Changes to a minibinder against a DUF3343 domain-containing protein

The surface covered by the binder joined a helix, several strands and a glycine-containing loop, with nonpolar side chains lying among charged ones. It belonged to a DUF3343 domain-containing protein from Eubacteriales, and the binder was a 75-residue miniprotein of three helices. Nothing was measured; every structure and outcome described here was computed.

Target sequence: MAEETHTRRNFLRRDRENRCFMTFPNTTEAIKMEACCHAAGLPGRLVPVPGEITAGCGLAWMAERSWREEMEKLAENSRVIYEAVYEN

Starting binder sequence: NNLAFIKNLSDRERLKLIRAAQKRIRKLSRMIKKQAKKVKASKLPVDEPNPDPDRMLSLARRQYRVYQELEAAQQ

Predicted complex (target, then binder):
């Protein structure tokens, strides 16, 4: 029962709790990251940073946590300047 | 949207485009800052449709296109 409840809760868990957010010093870098991700086929989208995160430009690239390492590698290889990656 | 057209401009016309692009970028930066404050004040979930975050993103995308025009004019 407890294992079933945990599994059912994970299945019904909304994407909000399984996300990471890459933040940027300005909107230009945020849009650059979006373009790079689209070209590479990396899922995600730009959103305003969540209220608990302080960021320079107010936009973040949001994706599922499983994509964190690939996001970081893509940004570095494409020379996108980012501030940090937060997980919720 | 014609970057080839921009490359064929005289120096005087090119400078005029640079100044216009810089002015538009500054205006868009102020609009983006204003919209960001509005989004934070609303405290709506970020993953639901919401005209305030969508407008902020639209402004940021427009500003990026102006940066591309500016870069082309400066070459």
């Amino acid at each position: 029962m407890a294992e079933e409840t945990h599994t059912r809760r994970n299945f019904l868990r909304r994407d909000r709790e399984n996300r990471c957010f890459m933040t940027f010093p300005n909107t230009t870098e945020a849009i650059k990251m979006e373009a790079c991700c689209h070209a590479a086929g990396l899922p995600g989208r730009l959103v305003p940073v969540p209220g608990e995160i302080t960021a320079g430009c107010g936009l973040a690239w949001m994706a599922e946590r499983s994509w964190r390492e690939e996001m970081e590698k893509l940004a570095e290889n494409s020379r996108v300047i980012y501030e940090a990656v937060y997980e919720n | 949207n014609n970057l080839a057209f921009i490359k064929n401009l005289s120096d005087r016309e090119r400078l005029k485009l640079i100044r216009a692009a810089q002015k538009r970028i500054r205006k868009l930066s102020r609009m983006i800052k204003k919209q960001a404050k509005k989004v934070k004040a609303s405290k709506l979930p970020v993953d639901e449709p919401n005209p305030d975050p969508d407008r902020m993103l639209s402004l940021a995308r427009r500003q990026y296109r102006v940066y591309q025009e500016l870069e082309a004019a400066q070459q």

Each design was made from the best one so far, called the working design, and compared with it. The starting binder was the first working design.

Design 1 made M56L, A60S and Q63H in binder helix 3. Met56 had rested on target Gly58 and Leu59, Ala60 had touched target Thr27, and Gln63 had hydrogen-bonded to that threonine. Predicted stability was essentially unchanged, and the working design stayed. Leu56 kept the methionine's partners, Ser60 touched target Thr27 and Ile31, and His63 only grazed the surface. Preserved packing may explain the tolerance.

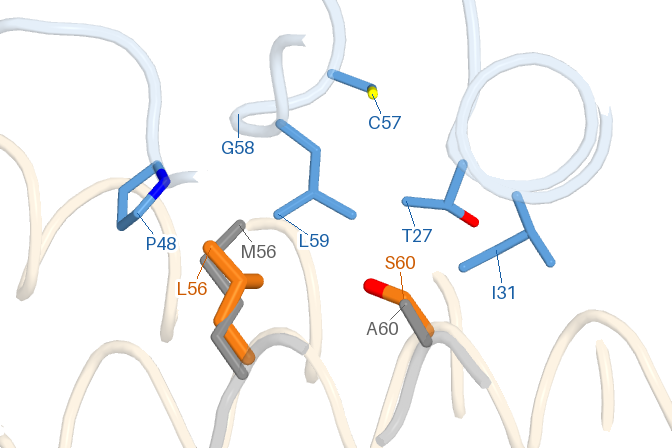
M56L and A60S near target Thr27, Ile31, Gly58 and Leu59, with old side chains gray, new ones orange and target residues blue. The close-ups each come from a single predicted structure, whose polar contacts are dashed; the text counts only contacts that most of the models share.

Design 2 combined K40Y and D47H. Lys40, in binder helix 2, had brushed target Val49 and Ile53, while Asp47, in the following loop, had formed a salt bridge with target Arg19. The pair was predicted to destabilize the complex and was dropped. The binder could not be placed reliably. Losing the negative charge opposite the arginine was a plausible cause, although the tyrosine may have contributed.

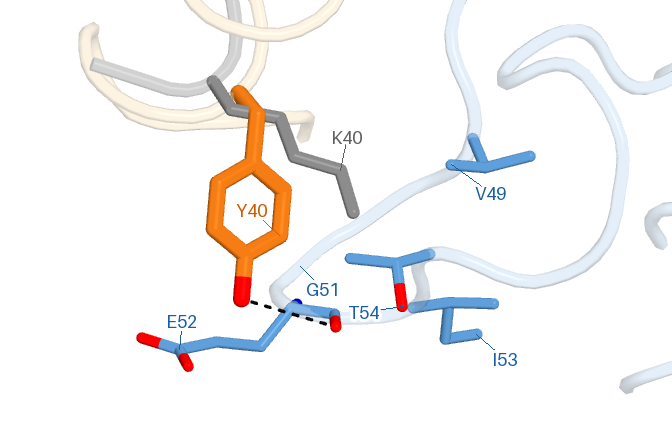
K40Y beside target Val49, Gly51, Ile53 and Thr54.

Design 3 introduced I32R, D47Q and M56E. Ile32, in helix 2, had lain against target Thr27, Asp47 had paired with target Arg19, and Met56 had covered target Gly58 and Leu59. The prediction was a less stable complex, so none was kept. No dependable arrangement emerged. Two nonpolar contact residues had become charged and a salt bridge had lost its acid, any of which could have been costly.

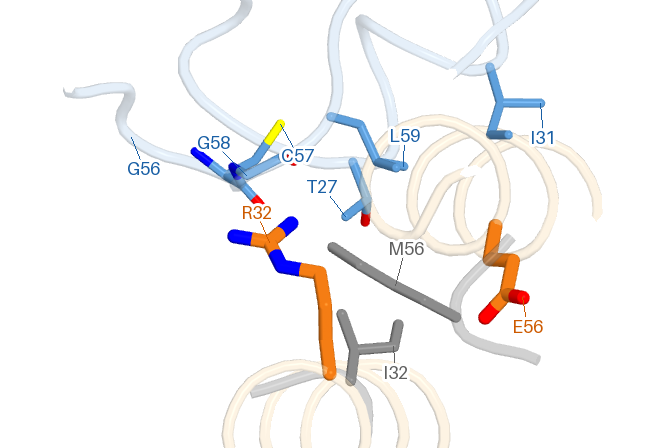
M56E and I32R, overlaid on the earlier design's pose, near target Thr27, Gly58 and Leu59.

Design 4 carried R62E and Y67V, both in helix 3. Arg62 had made no lasting contact, and Tyr67 had only skimmed target Thr28. Together they were predicted to stabilize the complex, and this became the working design. Glu62 likewise had no steady partner and Val67 skimmed the same threonine, so the contacts did not explain the gain.

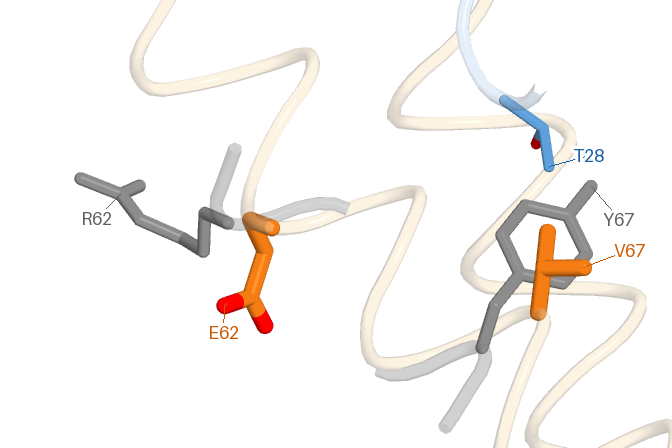
Y67V and R62E, shown with target Thr28.

Design 5 tried D54L and V67F in the same helix. Asp54 had lacked a regular partner, and Val67 had lightly touched target Thr28. Modelled stability held about level, and neither change was adopted. Leu54 found no partner and Phe67 still only grazed the threonine, suggesting that the added nonpolar surface had little to pack against.

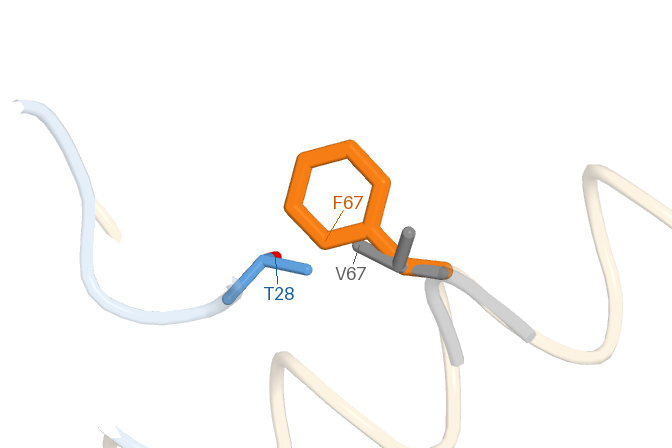
V67F next to target Thr28.

Design 6 paired V39M in helix 2 with L57W in helix 3. Val39 had sat on target Pro48, and Leu57 against target Leu46 and Leu59. These changes were predicted to destabilize the complex greatly and were discarded. The new contacts could not be determined. Tryptophan may have been too bulky for the space beside the two strand leucines, but its effect was not separated from the methionine's.

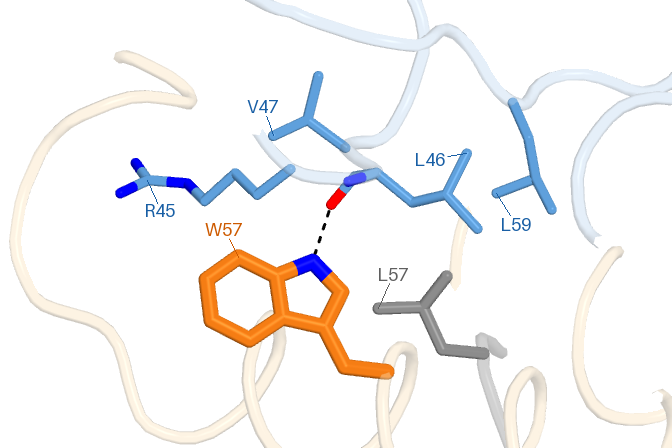
L57W with target Arg45, Leu46, Val47 and Leu59.

Design 7 made A60V and R61E in helix 3. Ala60 had nestled against target Thr27 and Ile31, and Arg61 had formed a salt bridge with target Glu34. A large destabilization was predicted, leaving the working design in place. The binder's position was uncertain. The charge reversal probably set two acids against each other, and the branched valine may also have crowded the target helix.

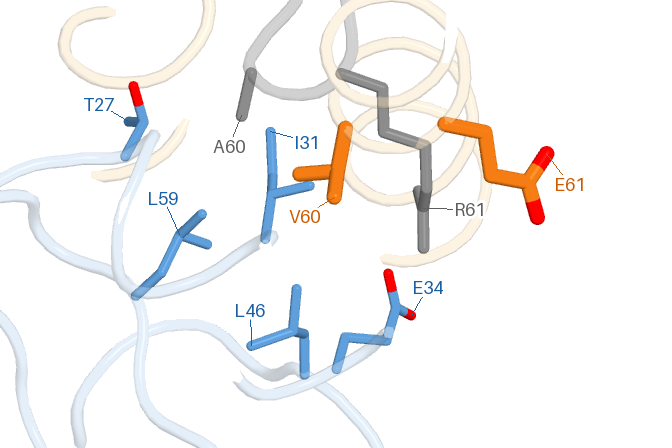
A60V and R61E near target Thr27, Ile31 and Glu34.

Design 8 brought together K40H, M56L and Y64T. Lys40 had grazed target Gly51 and Thr54, Met56 had contacted target Gly58 and Leu59, and Tyr64, in helix 3, had spread across target Thr28, Ile31 and Lys32. The set was predicted to destabilize the complex severely and was not retained. No trustworthy placement resulted. Since M56L had been tolerated in design 1, loss of the broad aromatic ring seemed the likeliest cause, though His40 could not be excluded.

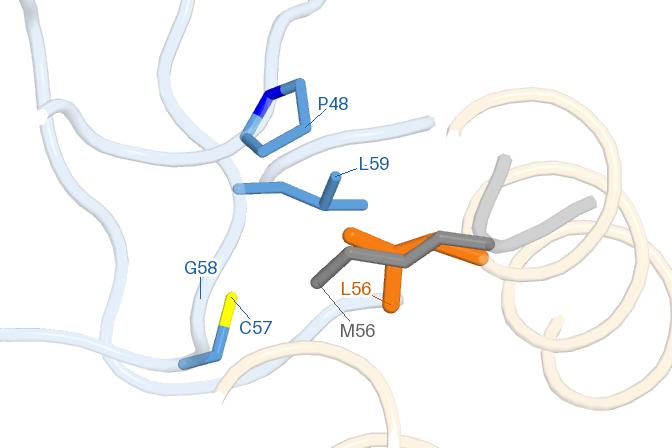
M56L among target Pro48, Cys57, Gly58 and Leu59.

Design 9 changed neighbours in helix 2, with V39F and K40Q. Val39 had leaned on target Pro48, while Lys40 had just reached target Gly51 and Thr54. The complex was predicted to be about as stable as before, and the working design stood. Phe39 kept the proline contact, and Gln40 brushed target Val49, Pro50, Gly51 and Ile53. Position 39 apparently had room for a larger residue, which pointed toward the tryptophan as the problem in design 6.

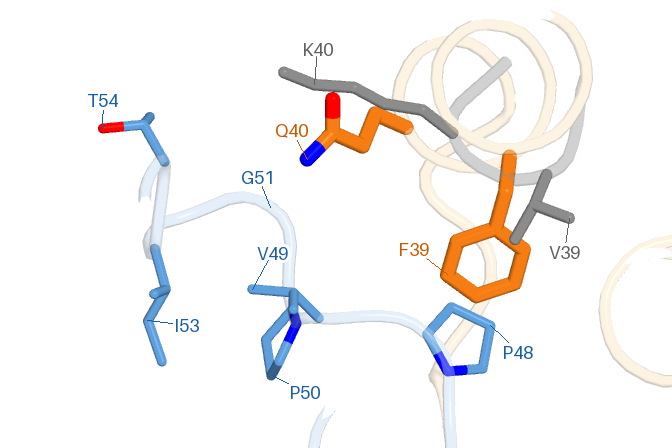
K40Q and V39F along target Pro48, Val49, Pro50, Gly51 and Ile53.

Design 10 consisted of S29G in helix 2, K43G in the loop and Q63D in helix 3. Of the old residues only Gln63 had held a steady contact, its hydrogen bond to target Thr27. The trio was predicted to stabilize the complex and was carried forward. Gly29 grazed that threonine, Gly43 and Asp63 had no lasting partners, and the binder shifted. In helix 2, Ile25 gained target Thr28, Ile32 gained target Leu59, and Lys33 hydrogen-bonded to the backbone of target Gly56. In helix 3, Pro53 left target Pro48, and Met56 left target Gly58 and Leu59. Closer engagement of helix 2 may have supplied the benefit, but no single change could be credited.

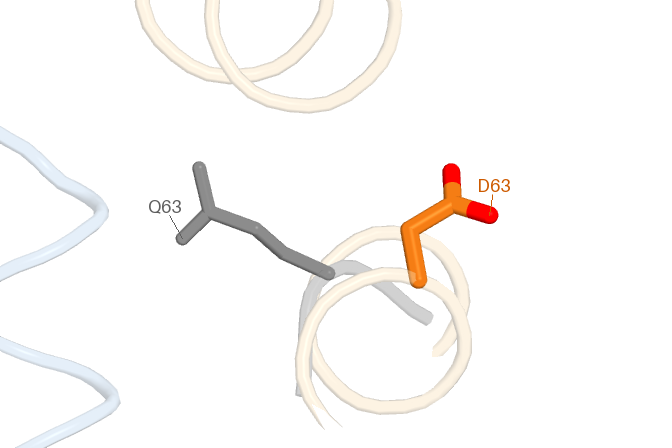
Q63D, with the old binder overlaid on the new pose.

Design 11 applied I25M and K33E. Ile25 had rested on target Thr28, and Lys33 had lain against target Gly56 and Cys57 while bonding to the glycine's backbone. Predicted stability fell, and both were dropped. Met25 touched target Thr28 and Ile31, but Glu33 kept only the cysteine. Elsewhere, binder Lys40 lost a hydrogen bond to target Gly51, and binder Asp47 lost contacts with target Arg45 and Met62. Unlike lysine, a charged glutamate side chain cannot donate a hydrogen bond to a backbone carbonyl, which probably contributed.

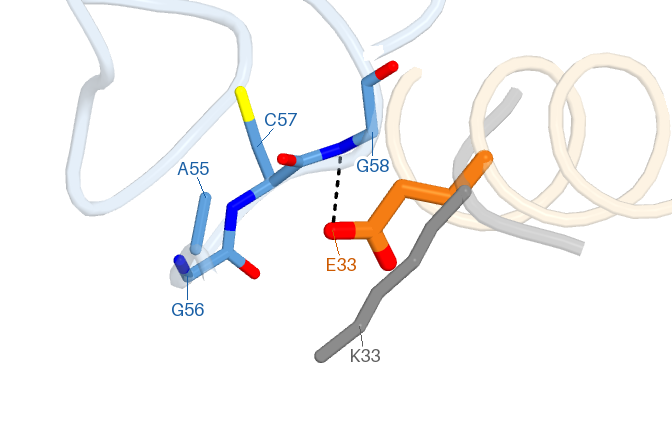
K33E beside target Ala55, Gly56, Cys57 and Gly58.

Design 12 included A4K in helix 1, V46P in the loop and the reversion E62R. Val46 had contacted target Pro48 and Pro50, whereas the other two had no steady partners. The predicted effect was neutral, so the working design remained. None of the new residues held a contact. The valine's packing thus seemed dispensable here, and the charge at position 62 did not appear decisive.

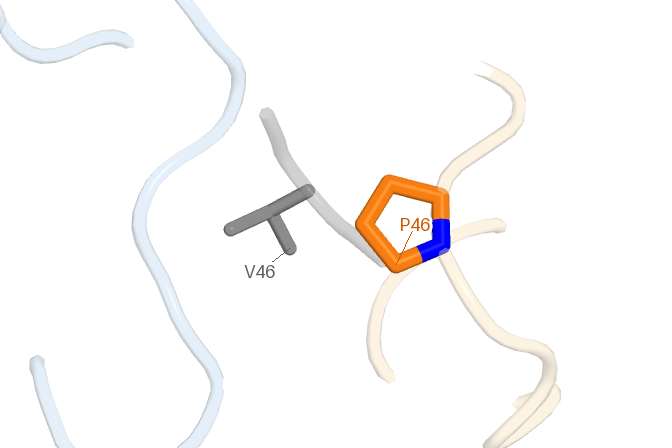
V46P, with the old binder superimposed on the new pose.

Design 13 made D11P in helix 2 and P53L in helix 3. Neither old residue had been in regular contact with the target in the working design. The changes were predicted to stabilize the complex greatly, and both entered the working design. Leu53 settled on target Pro48 and Leu59, while Pro11 had no steady partner. Binder Lys40 lost its bond to target Gly51, and binder Asp47 left target Met62. The leucine's new nonpolar packing was the likeliest reason for the gain, although the proline could have helped by shaping the start of its helix.

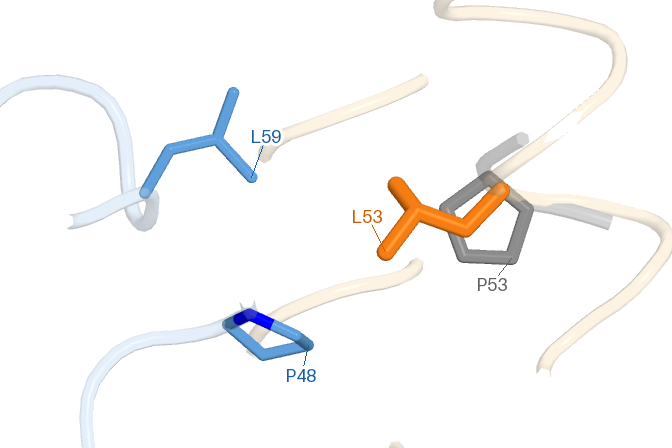
P53L with target Pro48 and Leu59.

Design 14 tested R24E in helix 2 and D52E in helix 3, where neither residue had engaged the target. No appreciable stabilization or destabilization was predicted, and the changes were set aside. Both glutamates also lacked steady partners, consistent with the small consequence.

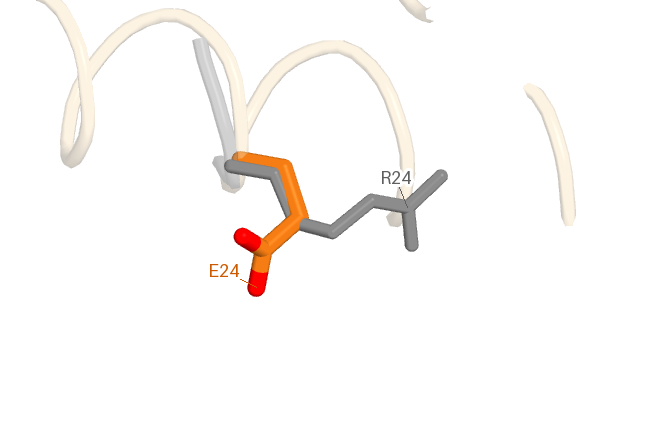
R24E on the binder, with no target residue near enough to draw.

Design 15 joined K33F with R61S. Lys33 had bonded to the backbone of target Gly56 and touched target Cys57, and Arg61 had paired with target Glu34. This combination was predicted to destabilize the complex and was not kept. Phe33 retained only the cysteine, and Ser61 replaced the salt bridge with a hydrogen bond. Binder Val46, Leu57 and Ala60 gained packing, but Leu53 lost target Leu59 and Tyr64 lost target Thr28. The redistributed packing apparently did not make up for the two basic side chains.

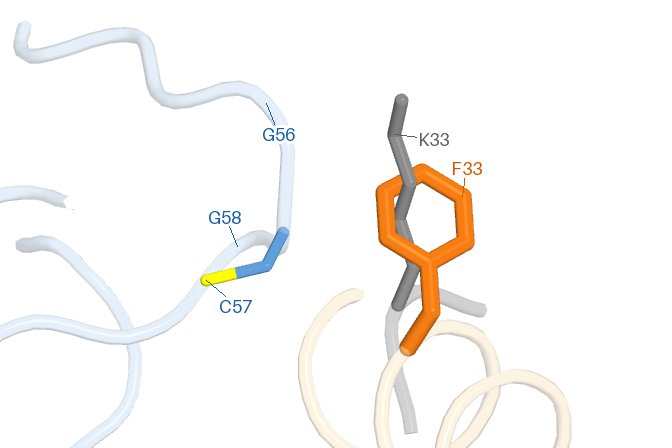
K33F near target Gly56, Cys57 and Gly58.

Design 16 used P45Q and L53Y. Pro45, in the loop, had lain on target Arg16, and Leu53 on target Pro48 and Leu59. Computed stability scarcely moved, and the working design was retained. Gln45 kept the arginine contact, while Tyr53 kept both of the leucine's partners and added packing and a backbone hydrogen bond at target Val47. Helix 2 gained some contacts and lost others. Tyrosine seemed able to stand in for leucine when it covered the same patch.

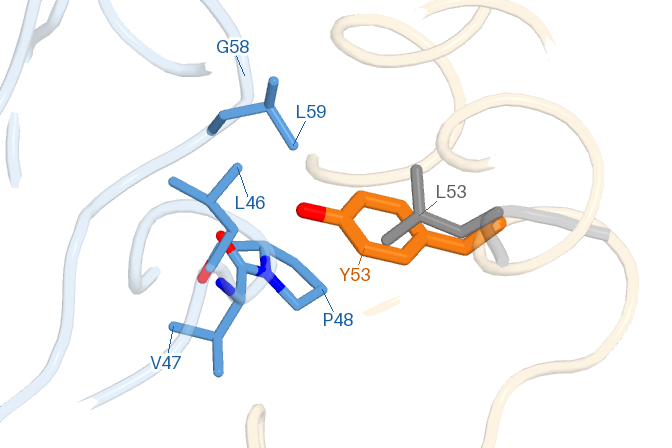
L53Y among target Val47, Pro48 and Leu59.

Design 17 combined L53Y with A36L in helix 2. Ala36 had sat against target Pro48 and Gly58, and Leu53 against target Pro48 and Leu59. Destabilization was predicted, and the pair was dropped. Leu36 extended to target Leu59, while Tyr53 kept only the proline. Binder Val39 lost target Pro48 and binder Val46 lost target Val47, although new contacts formed with target Arg16 and Ile31. Because the tyrosine had been tolerated in design 16, the likely problem was bulk at position 36, perhaps competing with it for one patch.

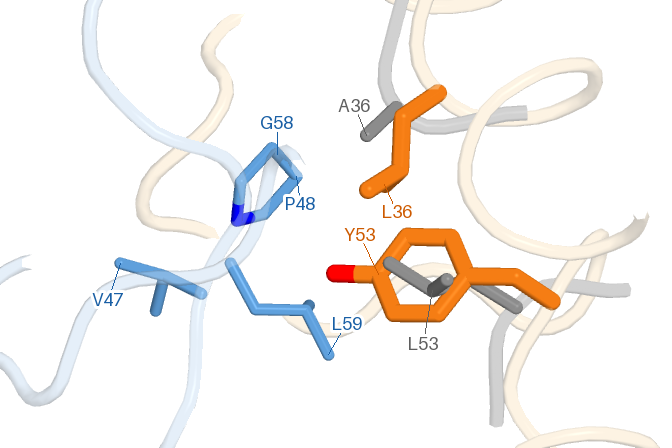
A36L and L53Y around target Val47, Pro48, Gly58 and Leu59.

Design 13 was the best overall, with a complex predicted to be far more stable than the starting one and a confidently modelled interface. It carried D11P, S29G, K43G, P53L, R62E, Q63D and Y67V.

Final binder sequence: NNLAFIKNLSPRERLKLIRAAQKRIRKLGRMIKKQAKKVKASGLPVDEPNPDLDRMLSLAREDYRVVQELEAAQQ

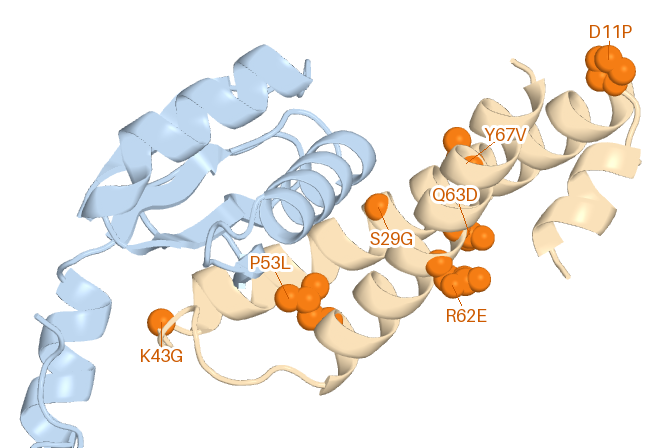
The final complex, with the target pale blue, the binder pale orange and side chains that differ from the start as orange spheres.

The predictions favored nonpolar cover over target Pro48, Gly58 and Leu59, supplied by binder Ile32, a small Ala36, Val39 and Leu53. Aromatic residues were tolerated at positions 39 and 53 without gain. On the target helix, they favored Ile25 against target Thr28 and the broad ring of Tyr64 across target Thr28, Ile31 and Lys32. The preferred polar contacts were a donor, Lys33, for the backbone of target Gly56, an acid, Asp47, for target Arg16 and Arg19, and a base, Arg61, for target Glu34. Since changes came in groups, these assignments remained inferences. The predictions disfavored designs that removed or reversed those charges, put charges at positions 32 and 56, shrank Tyr64, or added bulk at positions 36 and 57 or a branched side chain at position 60.